Mutating a minibinder against a putative gamma-glutamylcyclotransferase

The target is a putative gamma-glutamylcyclotransferase from Reinekea blandensis: MTESTMTHVFTYGTLMDAQIMADVCQARFQSTPATLSAFRRRRVVDEPYPAITPDASETVEGLLYTDVSLDALKRLDHFEGPLYDRQIVTVIDQQGQLQTAEAYVLRPENIAQLSDELWTLDWFQEQGRSLFVNEYRGFRDR

The starting binder has 63 residues: SEEEKEDIFLKLFIATKAIKRKLKLDLDKEDLFEMAFAIYVALGYSEDDRDDLEDFFYNRGGA

Modelled complex:
């Protein structure tokens, strides 16, 4: 029996690319811009992707995917792996409304993997995406 | 377990990144995978885990 409960997922890194999100989830979900307060985003050391950690002085811009299925969440959890924990957060949508969502937040034990280098969507779209896609080998022969 | 093996491997990979940075080695990501996997096997884990660990390593992540 597939799950009957839906949740929203706030993304702030590679999953803001709709094709990457769809490839991971094996499904497509509606999305809208949103912001997450009191977190900072930085590049993970030697990776093309970012992570976030609490920081009262910063705000993270990203995408809120709505009504993400339990099956998709299982795929996302596998994709994100043990670097992150999925946590409940509150984001502000484009209409200024507070929305409850889940986001992948860097586990505290992995804080040394968060660099001081800014991660931006512009950089990812221009350079980081090709690095990520070449490293994302998905469906090797199995 | 699969989660246990992936957690161990992530730790080994993190260690190889630290070695690369400290010693200023010119290693790409594939070199770092091979280093981490060599240590993984040296610690007594199975060479048969390679395909699963490649899938884990190359199919991550980034929120």
């Amino acid at each position: 029996m597939t799950e009957s409960t839906m949740t929203h997922v706030f993304t702030y890194g590679t999953l803001m690319d709709a094709q990457i999100m769809a490839d991971v989830c094996q499904a497509r979900f509606q999305s809208t811009p949103a912001t997450l307060s009191a977190f900072r985003r930085r590049r993970v050391v030697d990776e093309p992707y970012p992570a976030i950690t609490p920081d009262a002085s910063e705000t993270v811009e990203g995408l809120l995917y709505t009504d993400v299925s339990l099956d998709a969440l299982k795929r996302l959890d596998h994709f994100e792996g043990p670097l992150y924990d999925r946590q409940i957060v509150t984001v502000i949508d484009q209409q200024g409304q507070l929305q409850t969502a889940e986001a992948y937040v860097l586990r505290p034990e992995n804080i040394a993997q968060l660099s001081d280098e800014l991660w931006t969507l512009d950089w990812f779209q221009e350079q980081g995406r090709s690095l990520f896609v070449n490293e994302y080998r998905g469906f090797r022969d199995r | 377990s699969e989660e246990e093996k992936e957690d161990i491997f992530l730790k080994l990979f993190i260690a190889t990144k630290a070695i690369k940075r400290k010693l200023k080695l010119d290693l790409d990501k594939e070199d770092l995978f091979e280093m981490a996997f060599a240590i993984y096997v040296a610690l007594g884990y199975s060479e048969d885990d390679r395909d699963d660990l490649e899938d884990f390593f190359y199919n991550r992540g980034g929120a």

The target site includes a nonpolar patch at Pro82 and Leu83, an acidic loop at Asp46 and Glu47, and stretches around Tyr12 and Arg137. The binder meets it with three helices and a C-terminal tail. All structures and effects described here are computed predictions, untested by experiment.

The first round tries Arg21→Asn in helix 1, where the arginine rests against target Val45. Computed binding is about unaltered, so the starting design remains the running best. The mutant cannot be placed reliably on the target, leaving no contacts to interpret.

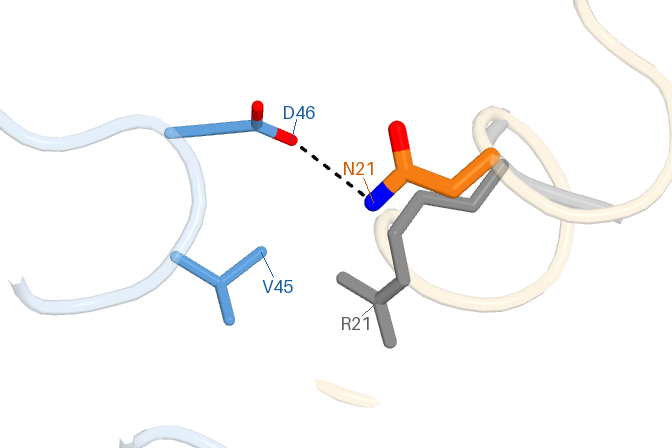
Arg21→Asn near target Val45 and Asp46, with the old side chain gray, the new one orange and target residues blue. Here and below, any dashes link polar atoms that lie close in one sampled model; the text counts only contacts that most of the models share.

Asp7→Phe replaces a helix 1 residue that only grazes target Pro82. In the model, it greatly enhances binding and is carried forward. The ring lies against target Pro82 and Arg107, and probably suits the nonpolar proline better than a carboxylate does. Binder Lys17 and Arg21 also gain salt bridges to the acidic loop.

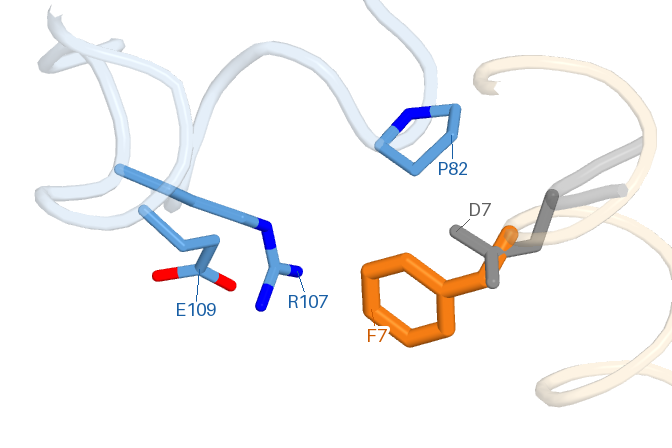
Asp7→Phe near target Pro82 and Arg107.

Ala63→Arg alters the tail's tip, which touches target Tyr12 and Tyr84 and hydrogen-bonds through its backbone to Tyr12, Gly13 and Glu80. The mutant is predicted to bind worse and is dropped. Arginine pairs with target Glu80, but the Tyr12 contacts disappear, as does a backbone bond from binder Gly62 to target Thr14. The long side chain seems to unseat the tail.

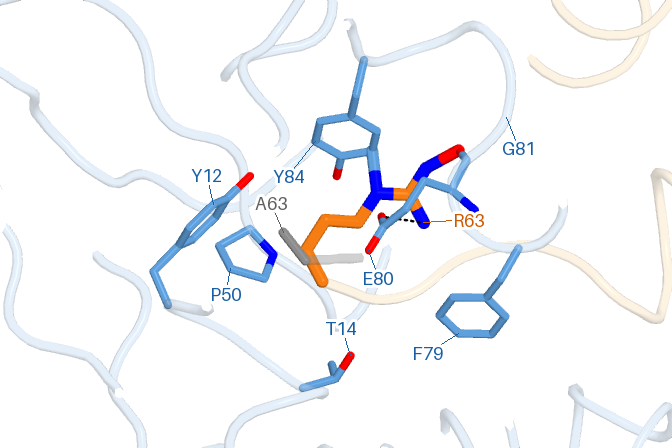
Ala63→Arg among target Tyr12, Thr14, Glu80 and Tyr84.

Phe56→His changes a helix 3 ring that sits against target Pro82. The computation gives much weaker binding, so phenylalanine stays. Histidine leaves the proline to touch target His78 and bond to its backbone. This polar contact is apparently a poor exchange for nonpolar packing.

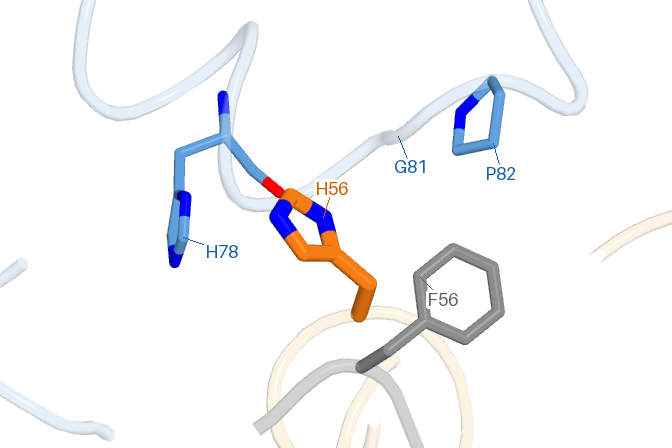
Phe56→His near target His78 and Pro82.

Glu54→Asp shortens a helix 3 side chain that forms a salt bridge with target Arg137. As modeled, this severely impairs binding and is rejected. No reliable bound arrangement emerges, so the cause is uncertain, though aspartate's shorter reach and lower helix propensity may contribute.

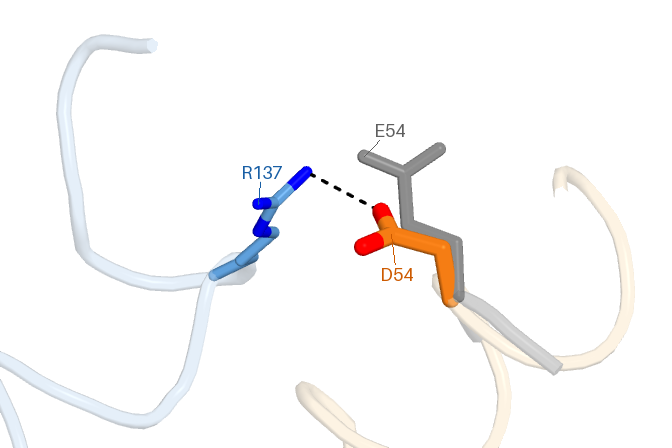
Glu54→Asp near target Arg137.

Phe13→Lys replaces a helix 1 ring lying against target Glu47. The design is predicted to bind better and becomes the running best. Lysine forms a salt bridge with Glu47, and its positive charge likely complements the acidic loop as a nonpolar ring cannot. Binder Glu6 also comes to touch target Pro82.

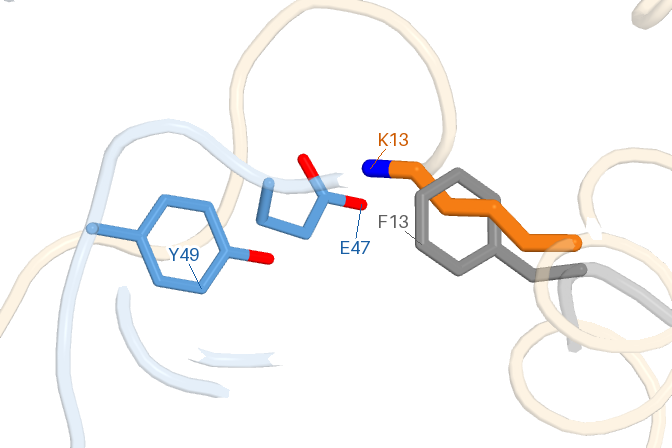
Phe13→Lys near target Glu47 and Tyr49.

Leu10→Tyr enlarges a helix 1 residue nestled against target Pro82 and Leu83. Computed binding is weaker, and leucine is retained. Tyrosine keeps both contacts and adds a hydrogen bond to target Asn110, but binder Glu6 loses target Pro82 and binder Arg21 loses target Asp46. The larger ring may shift the helix.

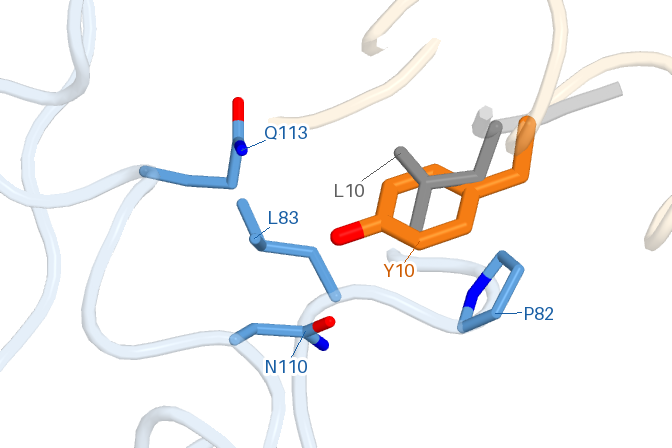
Leu10→Tyr near target Pro82, Leu83 and Asn110.

Gly61→Tyr adds a side chain where the tail makes a backbone hydrogen bond with target Phe79. In the model, binding is greatly impaired, so the mutation is discarded. The bond survives and the ring meets target Tyr49, so the contacts do not explain the loss. Accommodating the ring may strain the tail.

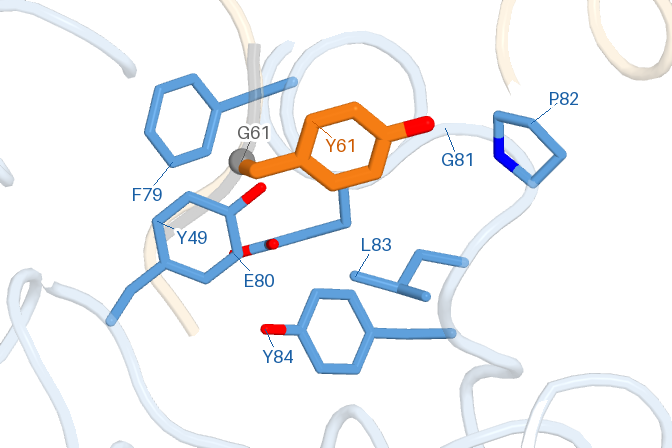
Gly61→Tyr near target Tyr49 and Phe79.

Tyr58→Pro alters the end of helix 3, where tyrosine leans on target Arg137 and shares a backbone hydrogen bond with it. The mutant is expected to bind worse and is set aside. Proline makes no lasting target contact, and binder Lys13 and Lys29 lose salt bridges to target Glu47 and Glu135, respectively. Lacking an amide hydrogen, proline plausibly distorts the helix.

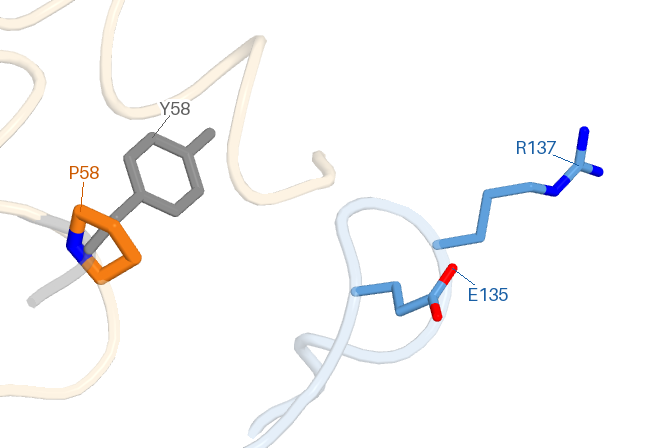
Tyr58→Pro near target Glu135 and Arg137.

Tyr58→Leu replaces the same neighbor of target Arg137. Computed binding is essentially unaltered, and tyrosine stays. Leucine settles against target Phe139, while binder Glu54 and Asn59 lose their bonds to Arg137. The new nonpolar contact may offset those losses.

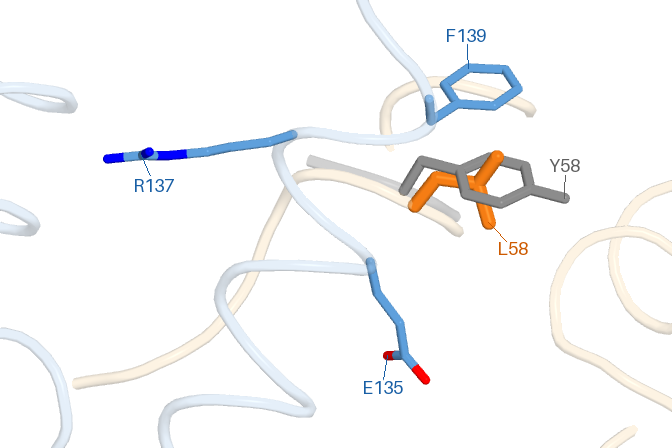
Tyr58→Leu near target Arg137 and Phe139.

Asn59→Leu changes a tail residue that touches target Tyr136 and hydrogen-bonds to the backbone of Arg137 and Gly138. The modeled mutation impairs binding and is not kept. Leucine preserves only the Tyr136 contact. It is similar in size but has no side-chain amide, so the missing hydrogen bonds are the likely cost.

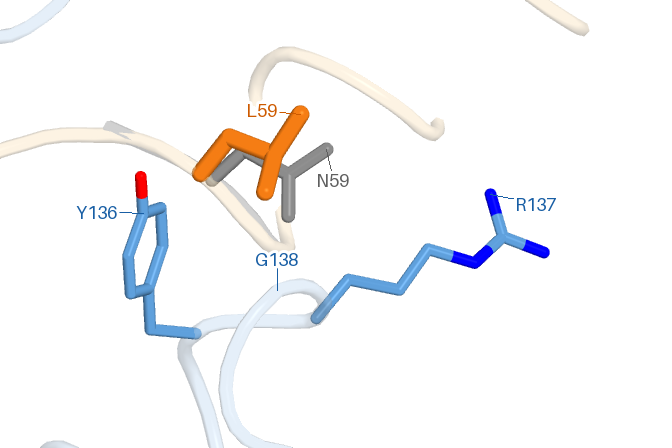
Asn59→Leu near target Tyr136, Arg137 and Gly138.

Arg21→Lys exchanges an arginine that now forms a salt bridge with target Asp46. The mutant is predicted to bind about as well, leaving the running best in place. Lysine finds no stable partner, but new bonds elsewhere may compensate, including a salt bridge from binder Lys29 to target Glu47.

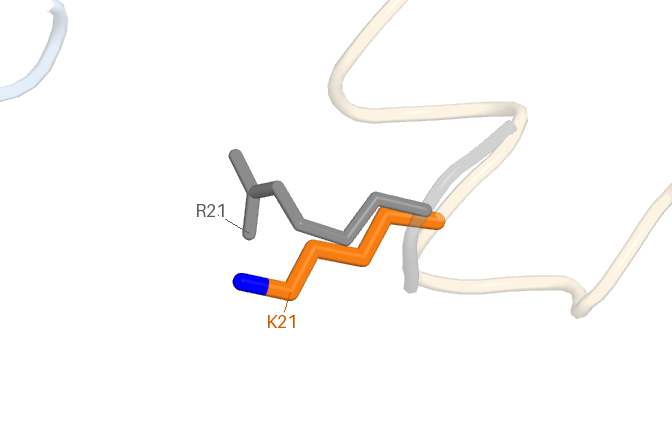
Arg21→Lys, with the old binder laid onto the new pose and no target residue close enough to draw.

Arg21→Asn returns, this time with binder Phe7 and Lys13 present and the arginine paired with target Asp46. Computed binding is tighter, and the mutation is carried forward. Asparagine hydrogen-bonds to Asp46, binder Lys17 shifts from that residue's backbone to target Val45's, and binder Tyr58 gains a hydrogen bond to target Arg137. Since this mutation made no clear difference earlier, the intervening changes may have positioned the helix to suit a short polar side chain.

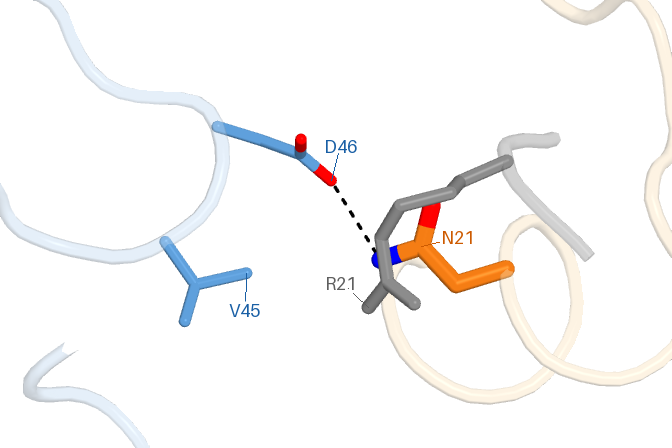
Arg21→Asn near target Val45 and Asp46.

Gly61→Leu revisits the tail glycine, whose backbone now bonds to target Phe79 and Tyr136. In the model, binding is severely impaired, and glycine stays. Leucine keeps these bonds and touches target Tyr49 and Glu80, but binder Gly62 and Ala63 lose backbone bonds to target Thr14 and Tyr12. Its bulk probably displaces the tail's tip.

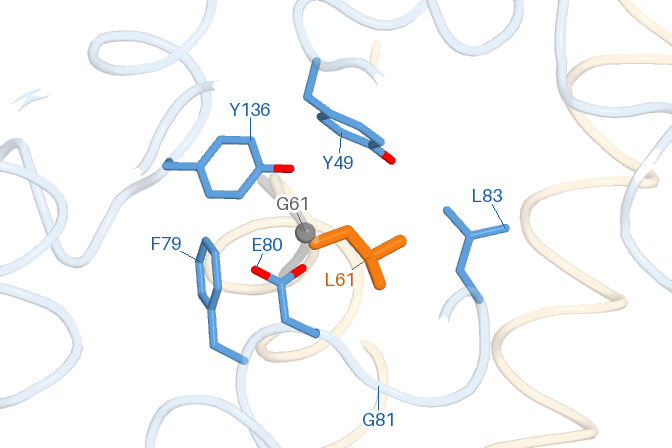
Gly61→Leu among target Tyr49, Phe79, Glu80 and Tyr136.

Gly61→Thr replaces the same backbone partner of target Phe79 and Tyr136. The mutant is expected to bind much as before and is not adopted. Threonine touches target Tyr49 and Tyr84 while the tail's backbone bonds hold. Being smaller than leucine or tyrosine, it seems to fit, though without net benefit.

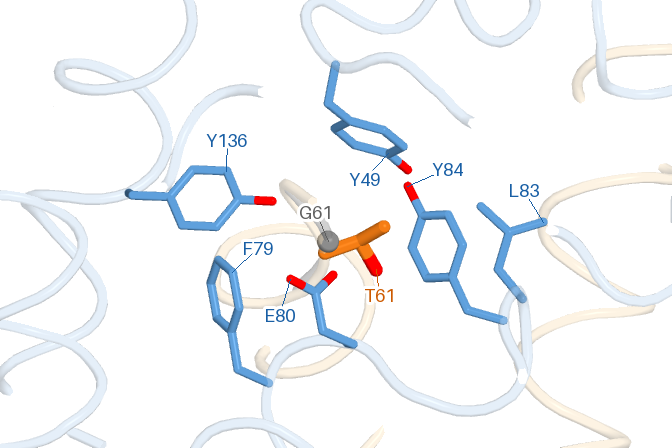
Gly61→Thr among target Tyr49, Phe79, Tyr84 and Tyr136.

Tyr58→Val removes a ring that now both touches and hydrogen-bonds to target Arg137. Computed binding is about unaltered, so the running best stands. Valine contacts target Glu135, Tyr136 and Phe139, while binder Glu54 and Asn59 again lose their bonds to Arg137. As with leucine, new packing appears to balance lost polar contacts. Both results suggest that a broken salt bridge alone would not explain Glu54→Asp.

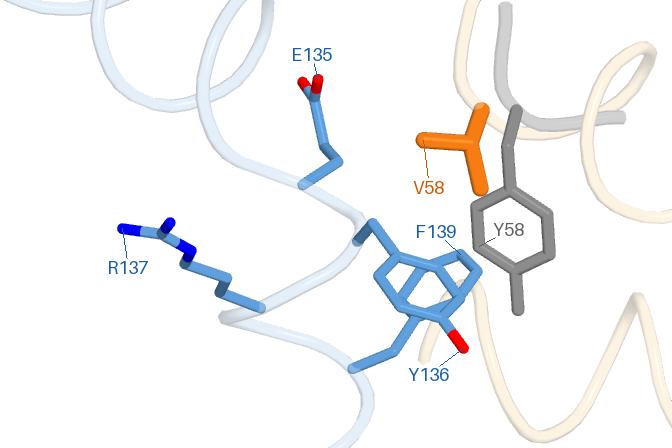
Tyr58→Val near target Glu135, Tyr136, Arg137 and Phe139.

The best design overall is Asp7→Phe + Phe13→Lys + Arg21→Asn, which has a confidently modeled interface and is predicted to bind far better than the start: SEEEKEFIFLKLKIATKAIKNKLKLDLDKEDLFEMAFAIYVALGYSEDDRDDLEDFFYNRGGA

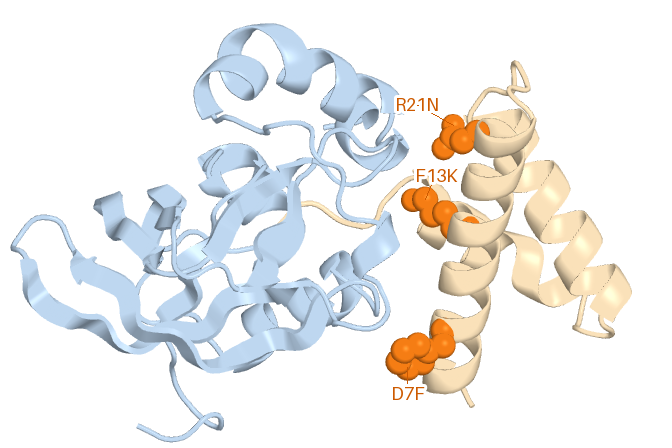
The final complex, with the target pale blue, the binder pale orange and side chains that differ from the start as orange spheres.

The predictions favor a binder that covers target Pro82 with nonpolar side chains: phenylalanine at binder positions 7 and 56, and leucine rather than tyrosine at 10. Facing the target's acidic loop, they favor Lys13 alongside the existing Lys17 and Lys29, with Asn21 once the other two mutations are present. Near target Arg137, they favor binder Glu54 and the hydrogen-bonding Asn59, while position 58 accepts tyrosine, leucine or valine.

The tail's tip is modeled as binding largely through its backbone and does best with small residues, glycine or threonine at 61 and alanine at 63. The predictions disfavor bulk at those two positions, as well as aspartate at 54, histidine at 56, proline at 58 and leucine at 59.